Shaping an antibody Fv against a RelE/ParE family toxin from Nostoc

A phenylalanine on a helix, flanked by a lysine and a glutamate, was the most distinctive residue of the site studied here. It belonged to a type II toxin-antitoxin system RelE/ParE family toxin from Nostoc sp., and the binder was an antibody Fv of 236 residues.

The target sequence, possibly a single domain of the toxin, was: MNTQYLTSFLKDIKALKSTPHFESIKVLAFEEIPNTLSFTEITNIKKLKGYDNAYRIKIGNYRIGIIFDGETIIF

The starting design was: VH: QVHLVQSGAEVKEPGSSVTVSCKASGGIFELSRISWVRQAPGQGLEWMGGILIIVDFKTSAQRFQGRVTFTADESTTTVYMDLSSLRSDDTAVYYCARIRLRINPYGILEIRGPLESWGQGTLVTVSS VL: EIVMTQSPATLSLSSGERATLSCRASRSVSNFLAWYQQKPGQAPRLLIYDASNRFTGFSARFAGSGSGTEFTLTISSLQSEDSAIYYCQQSYSLRTITFGQGTKVEIK

All structures and effects on binding were computed, and none was measured. Residues were numbered sequentially along each chain rather than by an antibody scheme, and binder residues are marked VH or VL. Each step was made on the best design so far, called the baseline, and was compared with it.

In the starting model, VH V55 and VH F57 of CDR-H2 met that phenylalanine, target F30, with the valine also reaching target L10 and I13. In CDR-H3, VH G107 and VH L109 paired their backbones with target T7 and Y5, while VH I111 lay against target Y5 and F30. VH E30 formed a salt bridge with target K14.

The first step, VH I108->W in CDR-H3, was strongly disfavored by the calculation. The isoleucine had rested against target Q4, between the residues that made the backbone pairing. With tryptophan the complex could not be modelled reliably, so no new contacts could be read. The large indole may have been incompatible with so close an approach of the two chains.

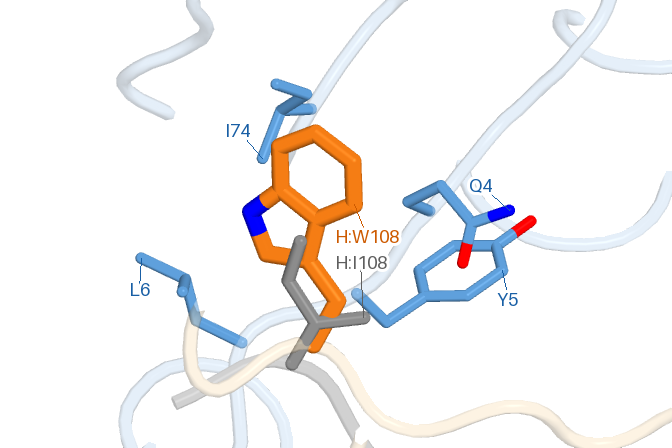
VH I108->W is shown with the old side chain in gray, the new one in orange, and target Q4, Y5, L6 and I74 in blue. The close-ups each come from a single predicted structure, whose polar contacts are dashed; the text follows the consensus of the predictions, so the two can differ.

VH G107->D left the ranking essentially unchanged. The aspartate kept the backbone pairing with target T7, and it also touched and hydrogen bonded to that threonine. The position evidently had room for a small side chain, but the added contact brought no predicted benefit, and the starting design remained the baseline.

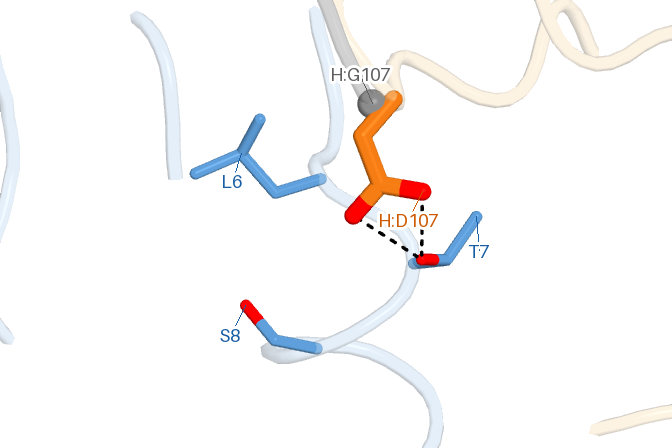
VH G107->D is shown beside target L6, T7 and S8.

The pair VH Y106->L + VL L94->F ranked level with the baseline. VH position 106 only grazed target L6 with either side chain. In CDR-L3, the leucine had contacted target Y5 and P34, whereas the phenylalanine contacted F30 and P34. Contacts also appeared elsewhere, including a hydrogen bond from VL R95 to target N35, but neither mutation was kept.

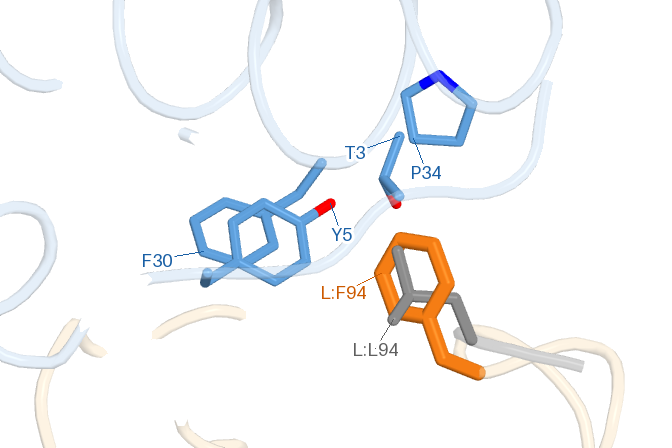
VL L94->F is shown with target T3, Y5, F30 and P34.

With VH Y106->N, the calculation showed no preference. Asparagine was as marginal to target L6 as tyrosine had been, although the neighboring VH I108 gained contact with target Y5 and L6. The tolerance of aromatic, aliphatic and polar residues suggested that the side chain at VH position 106 contributed little.

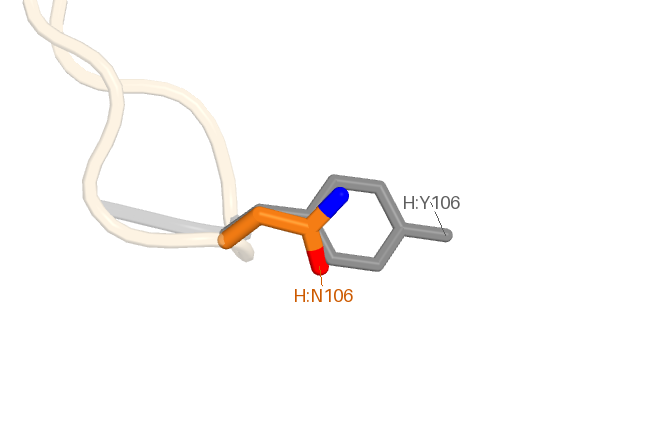
VH Y106->N is shown with no target residue near enough to be drawn.

VH F57->L + VH I103->G also ranked about the same as the baseline. The leucine preserved the contact with target F30 and extended to K26, while the glycine gave up a faint contact with target T7. VH E74, in the framework, gained a salt bridge with target K14. Neither original side chain seemed indispensable, though opposing effects could have cancelled, and the pair was set aside.

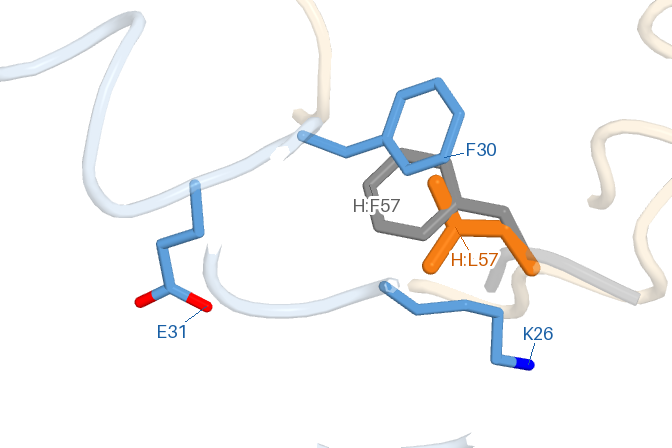
VH F57->L is shown near target K26, F30 and E31.

The combination VH G107->F + VH I108->V ranked lower. The original residues had supplied backbone pairing with target T7 and contact with Q4, and the mutant yielded no trustworthy placement on the target. The phenyl ring might have crowded the pairing, or the shorter valine might have supported it less well, but the two effects could not be separated.

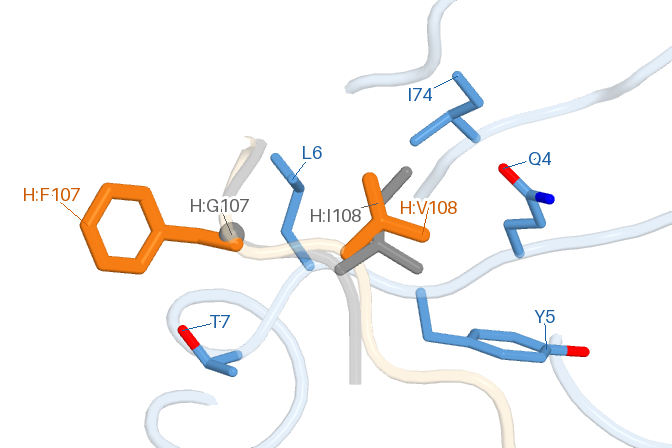
VH G107->F + VH I108->V is shown with target Q4, Y5, L6, T7 and I74.

Tested alone, VL L94->F was neither favored nor disfavored. It again exchanged contact with target Y5 for contact with F30 while retaining P34. Trading one aromatic partner for another was apparently an even exchange, and the leucine stayed.

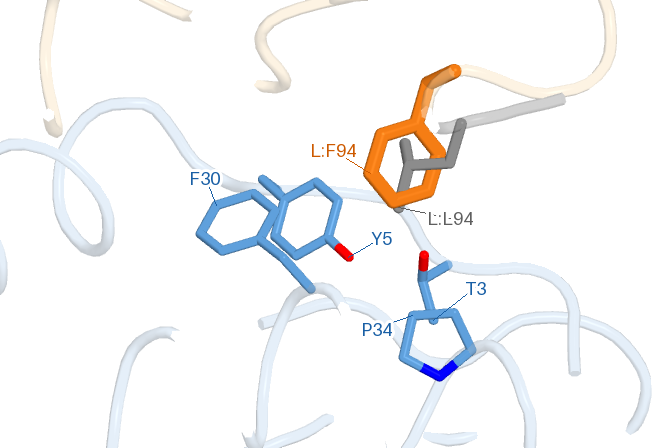
VL L94->F is shown as a single mutation among target T3, Y5, F30 and P34.

VH F57->Y was favored by the calculation and became the new baseline. The ring still lay against target F30, but the tyrosine also contacted target E31 and hydrogen bonded to it. A phenolic hydroxyl is a good donor for a carboxylate, so the gain plausibly came from adding a polar partner without sacrificing nonpolar contact. Leucine, in the earlier pair, had offered no such group. Elsewhere, VH V55 gained contact with target K26, and VH I108 with target Y5 and L6.

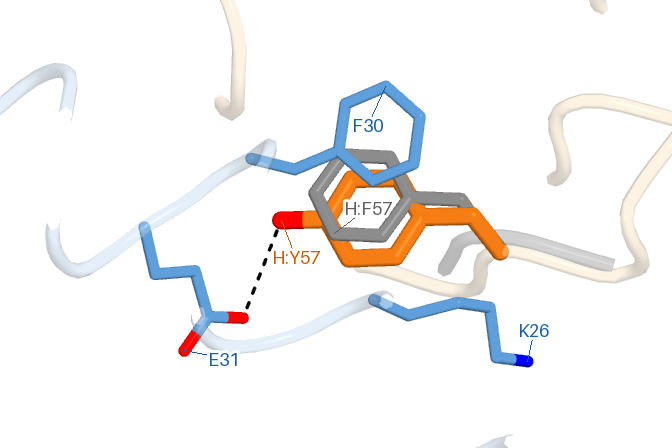
VH F57->Y is shown alongside target K26, F30 and E31.

VH R112->S ranked below this baseline. The arginine had only brushed target N2, and the serine made no lasting contact, so direct interactions explained little of the decline. VH I108, however, lost its contacts with target Y5 and L6, which suggested that the arginine helped to hold CDR-H3 in position. It was retained.

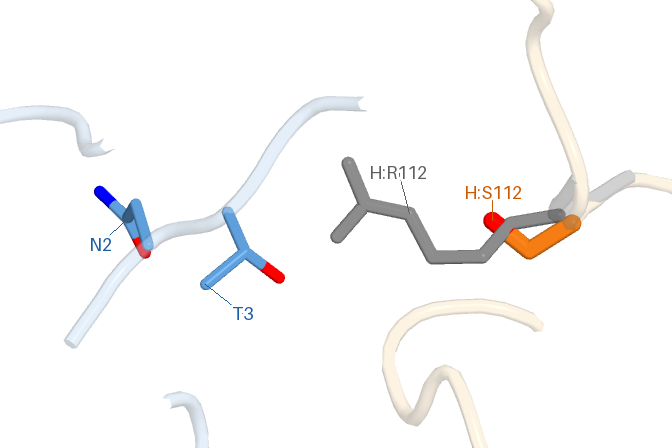
VH R112->S is shown near target N2 and T3.

VH D56->E + VL R95->Q ranked higher, and both mutations were carried forward. The glutamate preserved the hydrogen bond from its backbone to target K26 and added a salt bridge with target K17, presumably because the extra methylene brought its carboxylate within reach. The arginine had hovered at the margin of target F30, E31 and N35, whereas the glutamine hydrogen bonded to the backbone of F30. VH I108 lost its contact with target Y5. Either new polar interaction could have accounted for the improvement, since neither mutation was tested alone.

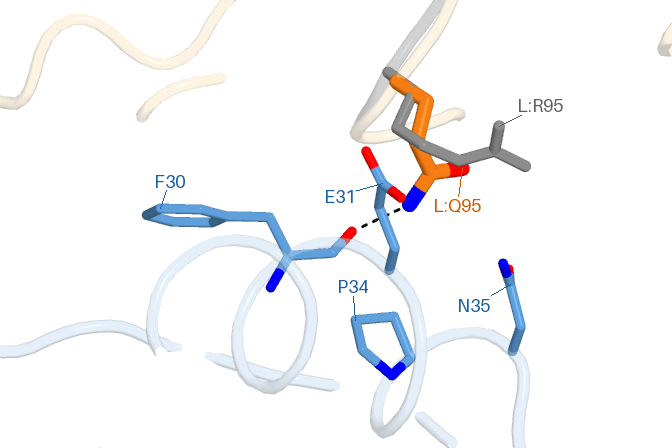
VL R95->Q is shown with target F30, E31, P34 and N35.

The calculation favored VH L52->F, which joined the baseline. The leucine had scarcely reached target F30, but the phenylalanine lay against both L10 and F30, probably filling nonpolar space between their helices. The surrounding interface shifted as well: VH I54 gained contact with target K11 and K14, and VH E56 settled against target K17. The gain came despite some losses, among them a secondary hydrogen bond from VH G107 to target T7 and the contact of VL L94 with target Y5.

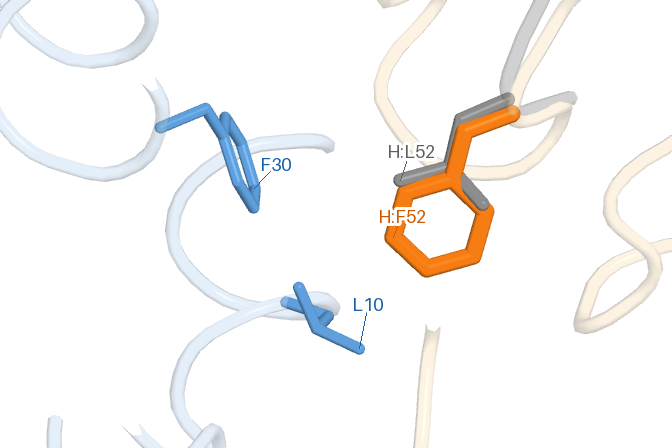
VH L52->F is shown with target L10 and F30.

VH I111->V was disfavored, and the isoleucine was kept. It had spanned target Y5 and F30, whereas valine, shorter by one carbon, reached only Y5. VL L94 regained contact with target Y5, but VH I54 lost target K11. The simplest inference was that this position needed enough length to engage both aromatic rings.

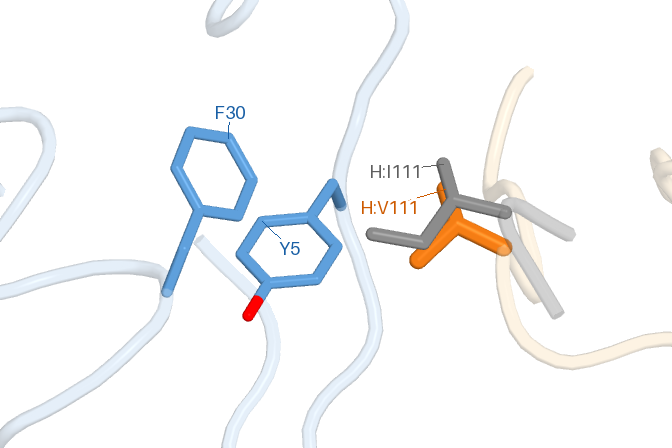
VH I111->V is shown next to target Y5 and F30.

VH G107->S made no appreciable difference to the ranking and was not adopted. Serine maintained the backbone pairing with target T7, as aspartate had. This supported the view that the position contributed mainly through its main chain.

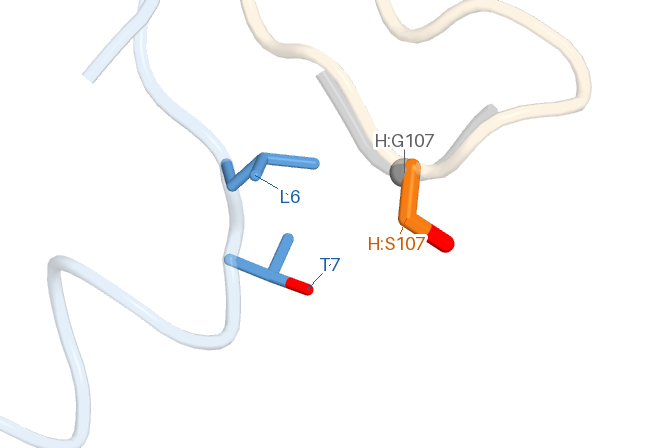
VH G107->S is shown beside target L6 and T7.

VH L31->Y, in CDR-H1, ranked on a par with the baseline. The tyrosine turned a glancing contact with target T7 into a fuller one, and VH I103 also came to rest on that residue. As with aspartate at VH position 107, more contact with this small polar side chain went unrewarded, and the leucine remained.

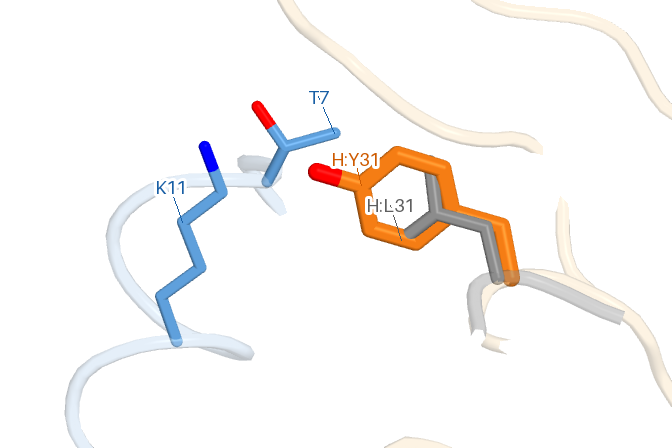
VH L31->Y is shown near target T7 and K11.

VH V55->Y ranked far lower and was discarded. The valine had nestled among target L10, I13 and F30, with its backbone hydrogen bonded to K26. The tyrosine variant gave no dependable model of the complex. A hollow suited to a compact, branched side chain probably could not admit a phenol ring.

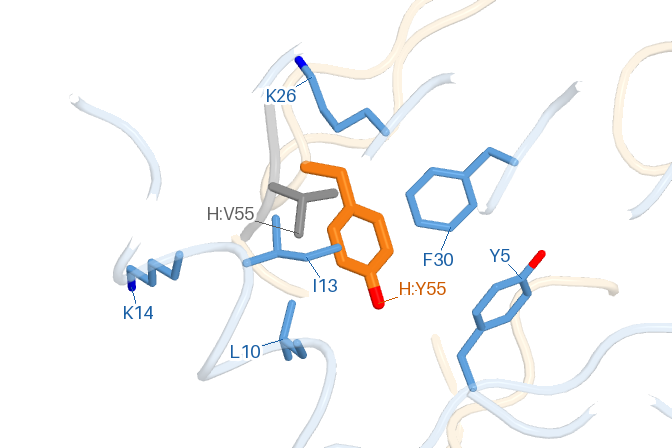
VH V55->Y is shown among target Y5, L10, I13, K14, K26 and F30.

The best design overall therefore carried VH L52->F + VH D56->E + VH F57->Y + VL R95->Q. It ranked far above the starting design, and its interface was predicted with confidence.

Its sequence was: VH: QVHLVQSGAEVKEPGSSVTVSCKASGGIFELSRISWVRQAPGQGLEWMGGIFIIVEYKTSAQRFQGRVTFTADESTTTVYMDLSSLRSDDTAVYYCARIRLRINPYGILEIRGPLESWGQGTLVTVSS VL: EIVMTQSPATLSLSSGERATLSCRASRSVSNFLAWYQQKPGQAPRLLIYDASNRFTGFSARFAGSGSGTEFTLTISSLQSEDSAIYYCQQSYSLQTITFGQGTKVEIK

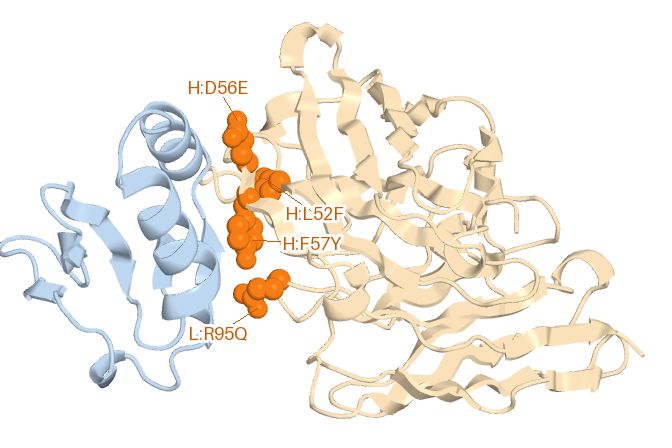
The whole final complex is shown with the target in pale blue, the binder in pale orange, and the side chains that differ from the start as orange spheres.

Taken together, the predictions favored a closely fitted nonpolar core over target Y5, L10, I13 and F30. This called for an aromatic ring at VH position 52, a compact valine at VH 55 and the full reach of isoleucine at VH 111. Beside the core, the favored designs paired the backbones of VH G107 and VH L109 with target T7 and Y5, kept isoleucine at VH 108, and retained VH R112 as a probable support for the loop. Around the rim, they offered a tyrosine hydroxyl at VH 57 to target E31 and glutamates at VH 30 and VH 74 to target K14. Glutamate at VH 56, facing target K17, and glutamine at VL 95, facing the backbone of target F30, were favored as a pair.

The calculations argued against large aromatics at VH 55 and VH 108, against shortening VH 111 or VH 112, and against combining a bulky VH 107 with a smaller VH 108. They were indifferent to the substitutions tried at VH 31, VH 106 and VL 94, and to small side chains at VH 107. Added bulk was predicted to help where it appeared to fill nonpolar space, and added polar groups where they met a complementary partner at the edge of that core.